# Designing a nanobody against a cofactor biosynthesis domain

A surface that mixes exposed nonpolar side chains, acidic groups and glycine-containing loops poses a chemical problem: a binder must cover the greasy parts without stranding polar atoms away from water. The surface here belonged to a dinitrogenase iron-molybdenum cofactor biosynthesis domain-containing protein from Planctomycetota. All structures and outcomes were computed, not measured.

Target: MKVAIPHWQGRVSPVFDVAGNVMIVEINGGVEQSRQDVVFDVEEPQVRAARLAETGADVLVCGAISWPLEMAVSAAGIEVIPQTCGDVEGVLAAFIDGRLSQGAFLMPGCCGRRRRSRVRRRRGRP

Starting nanobody: DVQLQASGGGSVQAGGSLRLSCVASQNISRFFKMGWYRQVPGSQRERVALIRREVAVYAGSVEGRFTISRDNAKNSIYLQMNNLKPEDSAVYYCRAVLYGDYWGQGTQVTVSS

Numbering runs sequentially along each chain, not by an antibody scheme. The starting nanobody, which had no reliable binding pose, was the first working design.

Trial 1. The binder received lysine in place of Arg53 in CDR2, and threonine in place of both Tyr99 and Asp101 in CDR3. None had known contacts. The variant lost predicted affinity. It also lacked a reliable pose, so no contact explained the loss.

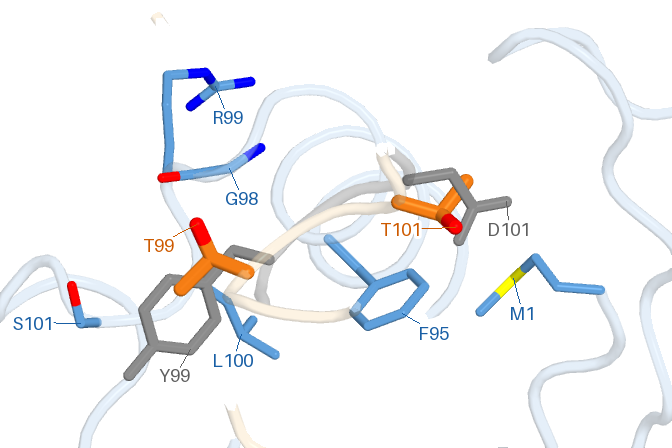
Threonine at binder positions 99 and 101 near target Met1, Phe95 and Gly98, with the old binder overlaid on the new pose (old side chains gray, new orange, target blue). The close-ups each come from a single predicted structure, whose polar contacts are dashed; the text goes by what most predictions agree on, which may be fewer bonds.

Trial 2. Leucine in place of Lys33 (CDR1), tryptophan in place of Leu50 (CDR2) and threonine in place of Tyr99, again with no known contacts: modelled binding deteriorated versus the working design. The pose remained uncertain, and the cause with it.

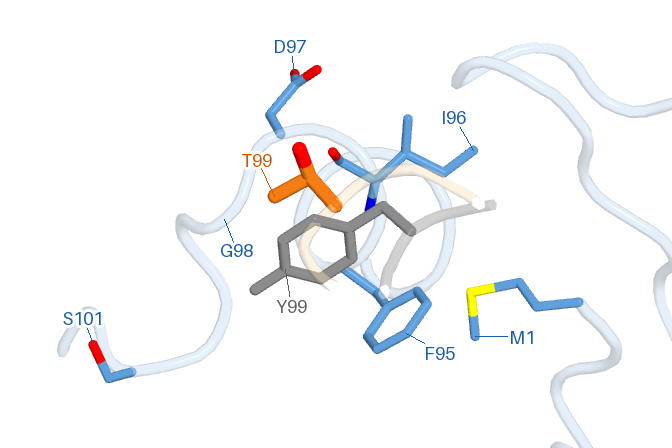
Threonine in place of binder Tyr99, near target Phe95, Ile96 and Gly98.

Trial 3. Consider isoleucine in place of Phe32 and arginine in place of Lys33, CDR1 neighbours without established partners. Predicted affinity was lowered. Once more, there was no dependable pose to interpret.

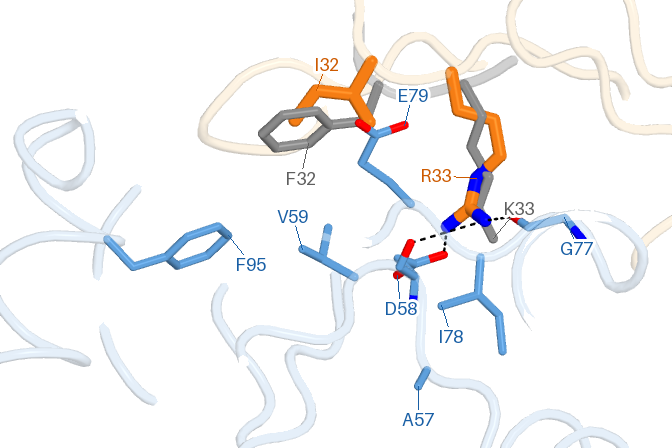
Isoleucine 32 and arginine 33 of the binder, near target Asp58, Val59 and Phe95.

Trial 4. The binder took asparagine in place of Arg52, a CDR2 residue with no known contacts. This variant gained predicted affinity and became the working design. A credible pose emerged, in which Asn52 only grazed the target's Ser74 and Glu79. Removing a long side chain may have mattered more than anything asparagine added.

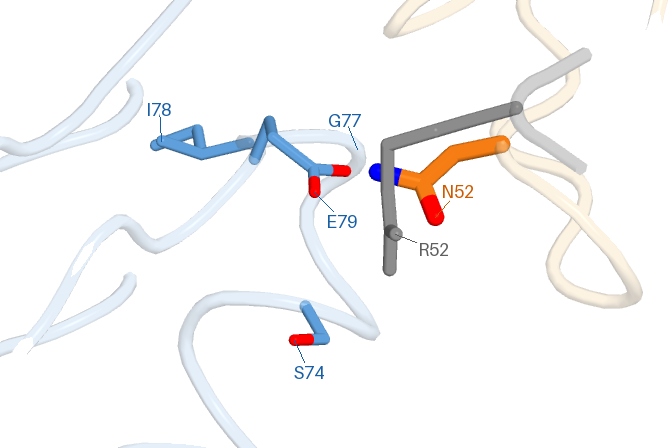
Asparagine in place of binder Arg52, near target Ser74 and Glu79.

Trial 5. Isoleucine went in place of Phe32, glycine in place of Lys33 and arginine in place of Asn52. Phe32 had rested against the target's Val59, Glu79, Ile81 and Phe95, while Lys33 had formed a salt bridge with target Asp58 and a hydrogen bond to the Gly77 backbone. Asn52 had made only light contact. Modelled binding deteriorated sharply, and the pose became unreliable. Losing the ring, losing the lysine or restoring arginine could each have contributed.

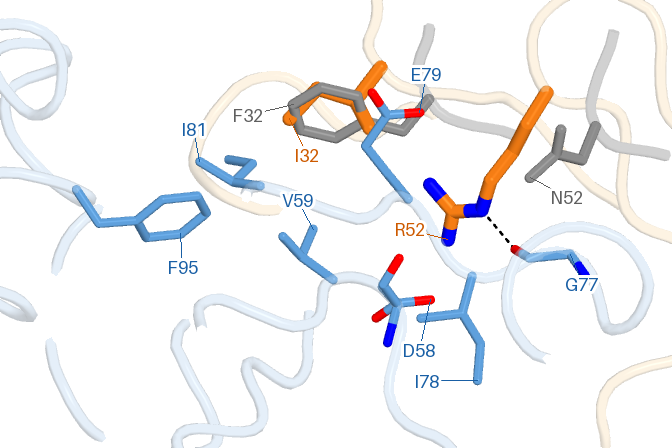
Isoleucine 32 and arginine 52 of the binder, near target Val59, Glu79, Ile81 and Phe95.

Trial 6. Consider tryptophan in place of Phe32, on that same patch, and leucine in place of Val57, a CDR2 residue that skimmed target Ala75, Ala76 and Gly77. Predicted affinity was essentially unchanged, and the working design stayed. Tryptophan kept phenylalanine's partners and leucine packed against both alanines, suggesting room for extra bulk but little reward.

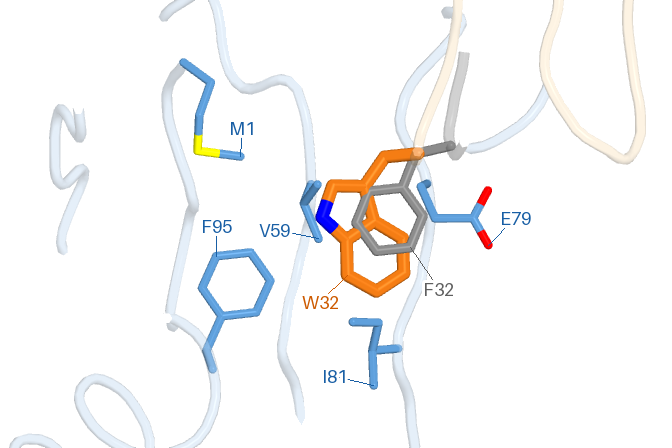
Tryptophan in place of binder Phe32, near target Val59, Glu79, Ile81 and Phe95.

Trial 7. The binder took asparagine in place of Lys33, the partner of target Asp58, and phenylalanine in place of Tyr99, which had packed against target Phe95 and Gly98 and hydrogen-bonded to Ser101. The variant gained greatly in predicted affinity, and both substitutions were kept. Asn33 hydrogen-bonded to Asp58. Phe99 added packing against target Ile96 and a backbone-to-backbone hydrogen bond with Gly30. Elsewhere, binder Asp101 no longer sat close to the like charge of Asp58. A ring without a hydroxyl may have suited this nonpolar patch, though neither substitution was tested alone.

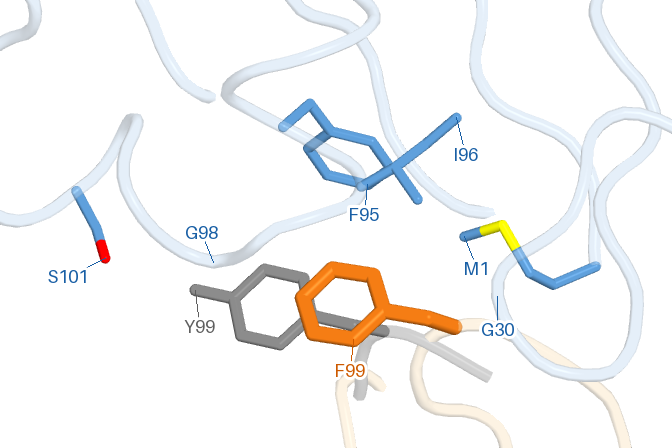
Phenylalanine in place of binder Tyr99, near target Gly30, Phe95, Ile96 and Gly98.

Trial 8. Tyrosine went in place of Asn33, which hydrogen-bonded to target Asp58, and leucine in place of Gly100, which brushed target Met1, Ile27, Asn28 and Gly29. Modelled binding deteriorated greatly, leaving no trustworthy pose. Either larger side chain may have crowded the interface.

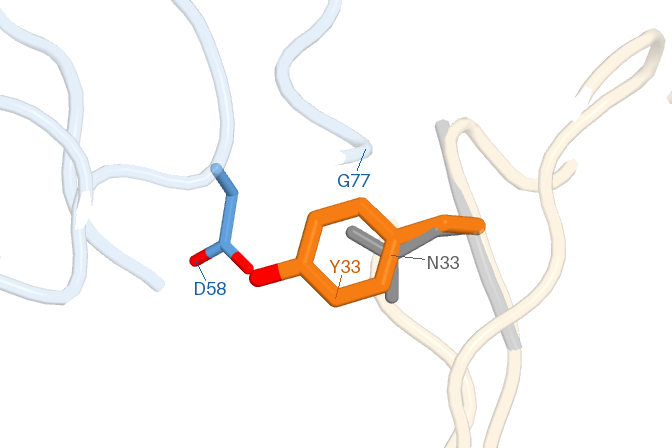
Tyrosine in place of binder Asn33, overlaid on the earlier pose near target Asp58 and Gly77.

Trial 9. Consider glutamine in place of Asp101, which hydrogen-bonded to the backbone of target Met1. Predicted affinity was much lowered. Glutamine scarcely reached Met1, and binder Phe32 also lost its packing there. A short, charged side chain probably fitted the start of the target chain better.

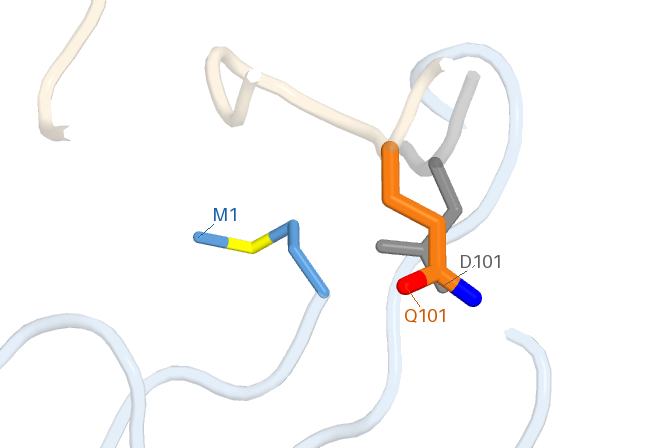
Glutamine in place of binder Asp101, near target Met1.

Trial 10. The binder took serine in place of Val57, which by then packed against target Ala76. This variant lost much of its predicted affinity and had no reliable pose. A small polar side chain was presumably a poor cover for alanine's methyl group.

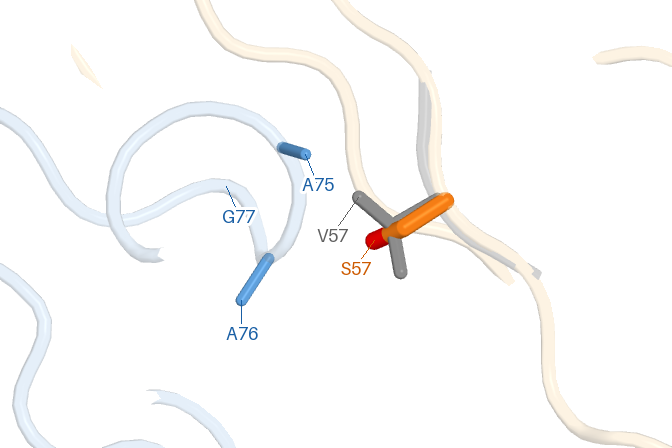
Serine in place of binder Val57, overlaid on the earlier pose near target Ala75, Ala76 and Gly77.

Trial 11. Arginine in place of Glu54, a CDR2 residue without a steady target contact: modelled binding held steady, and the substitution was not kept. Arginine merely grazed target Glu70 and Ser74, while binder Val55 gained packing against Ala75. Position 54 seemed too peripheral for its charge to matter much.

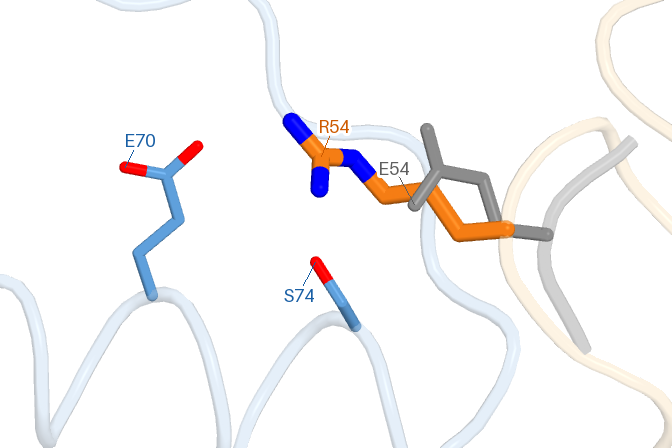
Arginine in place of binder Glu54, near target Glu70 and Ser74.

Trial 12. Consider arginine in place of Glu54 again, with leucine in place of Val55 and aspartate in place of Gly100. Val55 had lightly touched target Ser74, Ala75 and Gly77, and Gly100 had skimmed Met1 and Ile27 through Gly29. Predicted affinity was raised, and all three entered the working design. Arg54 and Leu55 made only glancing contacts, but Asp100 packed against target Gly29 and hydrogen-bonded to the backbones of Gly29 and Gly30, making it the likeliest contributor. Binder Arg47 gained a hydrogen bond to the target's Ala76 backbone, while Asn33 lost its hydrogen bond and Val57 its packing.

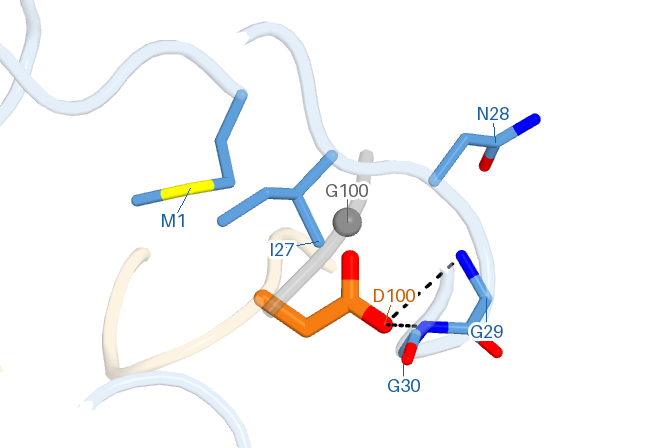
Aspartate in place of binder Gly100, near target Asn28, Gly29 and Gly30.

Trial 13. The binder took glycine in place of Asp100, the partner of target Gly29 and Gly30. The variant lost predicted affinity by a wide margin. Glycine made neither hydrogen bond. This single substitution isolated the aspartate's value, which probably came from its carboxylate meeting exposed backbone NH groups.

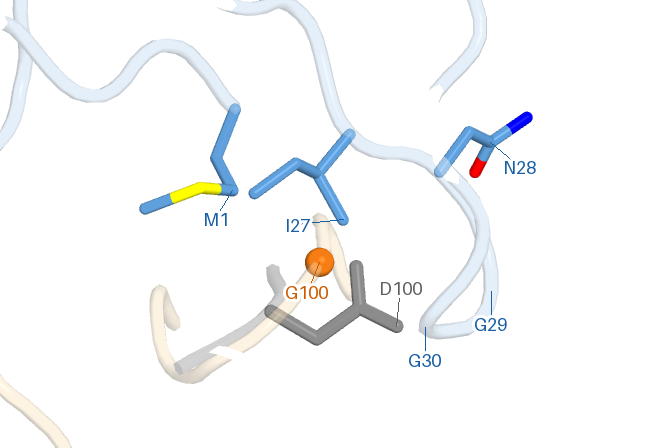
Glycine in place of binder Asp100, near target Ile27, Gly29 and Gly30.

Trial 14. Serine in place of Asp100, at the same target loop: modelled binding deteriorated, though less than with glycine. Serine kept the hydrogen bond to Gly29 but not that to Gly30, suggesting that a hydroxyl did only part of the carboxylate's job.

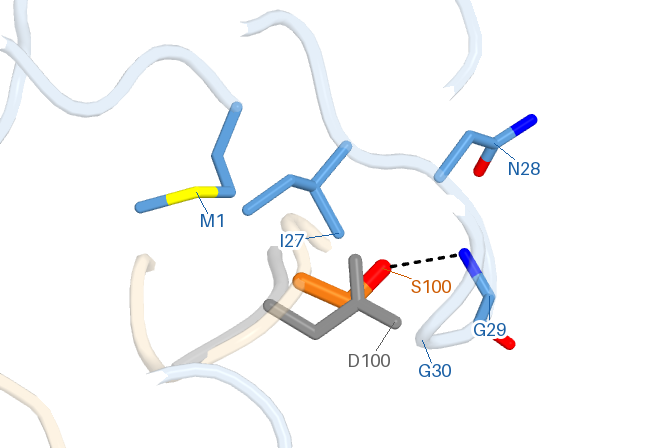
Serine in place of binder Asp100, near target Gly29 and Gly30.

Trial 15. Consider tyrosine in place of Phe99, glycine in place of Asp100 and glutamate in place of Asp101. The old residues had contacted target Phe95 and Gly98, the glycine loop, and Met1, respectively. Predicted affinity was greatly lowered. Tyrosine kept the packing and glutamate added a hydrogen bond to the Met1 backbone, but the loop bonds vanished. Losing Asp100 could alone have explained the drop.

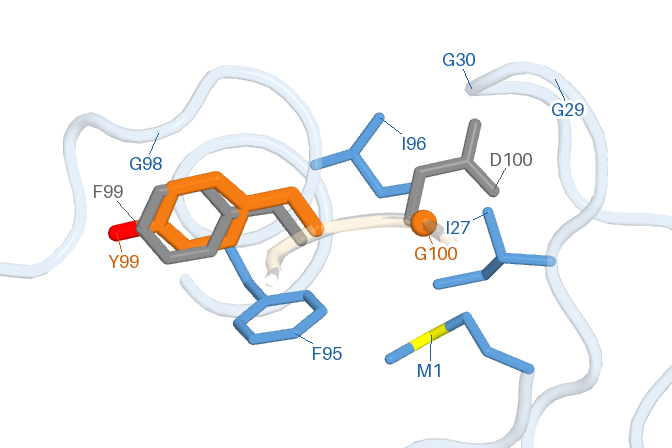
Tyrosine 99 and glycine 100 of the binder, near target Gly29, Gly30, Phe95 and Gly98.

Trial 16. The binder took glutamine in place of Asn33, histidine in place of Leu50 and methionine in place of Phe99. Asn33 had grazed target Gly77, Leu50 had packed against it, and Phe99 had lain against Phe95 and Gly98. The variant lost heavily in predicted affinity. Gln33 hydrogen-bonded to target Asp58 and Gly77, His50 still met Gly77, and binder Arg53 gained a salt bridge with Glu79. However, Met99 exchanged Phe95 for Ile96, and Arg47 lost its hydrogen bond. These losses may have outweighed the new polar contacts.

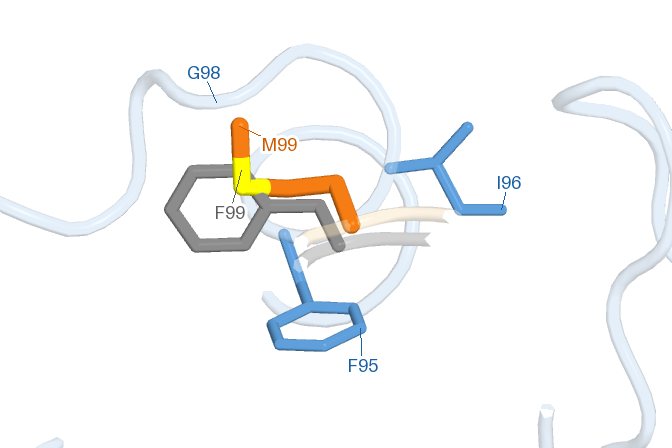
Methionine in place of binder Phe99, near target Phe95, Ile96 and Gly98.

Trial 17. Tyrosine went in place of both Val57, which brushed target Ala75 and Gly77, and Phe99, which lay against target Phe95 and Gly98. Modelled binding deteriorated sharply. Tyr57 packed against Ala76 and Tyr99 kept the same partners, but Arg47 again lost its hydrogen bond. Bulk at 57 or the hydroxyl at 99 may have been responsible; the contacts did not settle which.

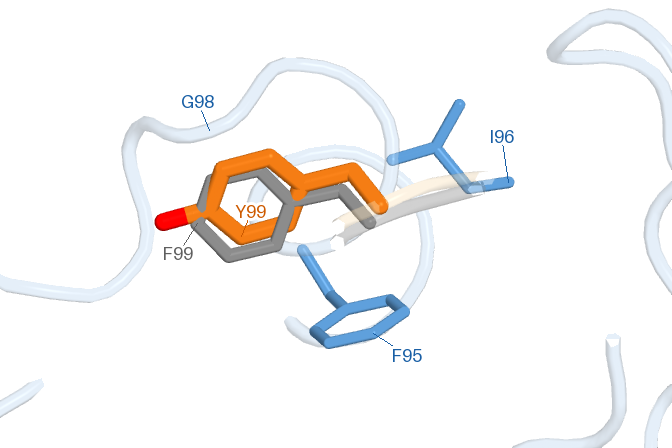
Tyrosine in place of binder Phe99, near target Phe95, Ile96 and Gly98.

The best design overall came from trial 12 and carried Asn33, Asn52, Arg54, Leu55, Phe99 and Asp100. It had a confidently modelled interface and far better predicted binding than the start.

Final nanobody: DVQLQASGGGSVQAGGSLRLSCVASQNISRFFNMGWYRQVPGSQRERVALINRRLAVYAGSVEGRFTISRDNAKNSIYLQMNNLKPEDSAVYYCRAVLFDDYWGQGTQVTVSS

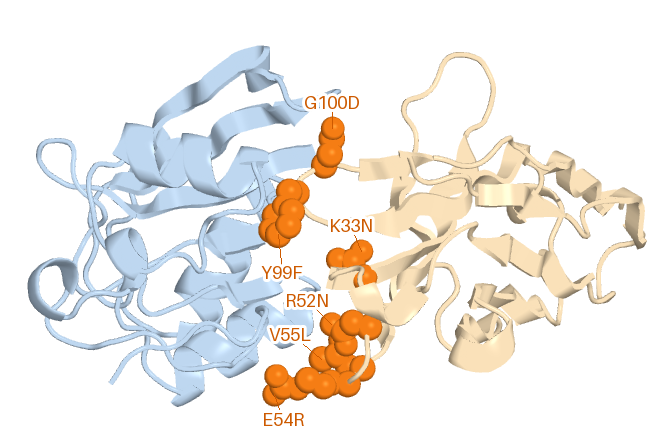
The final complex, with the target pale blue, the binder pale orange and side chains that differ from the start as orange spheres.

For this target, the predictions favored two aromatic contacts with short polar side chains nearby. Binder position 32 suited a ring against target Val59, Glu79, Ile81 and Phe95, and position 99 suited phenylalanine against Phe95 and Gly98. Aspartate was preferred at 100, facing the Gly29 and Gly30 backbone, and at 101, beside Met1. Binder Arg95 paired with target Asp58, framework Arg47 bonded to the Ala76 backbone, and Leu50 covered Gly77. The best design had asparagine at 33 and 52 and a modest nonpolar residue at 57.

The predictions disfavored arginine at 52, serine at 57, glycine or serine at 100, and glutamine at 101. Bulky residues at 33, tyrosine at 57, and tyrosine or methionine at 99 were also suspect, although they were tested only alongside other substitutions.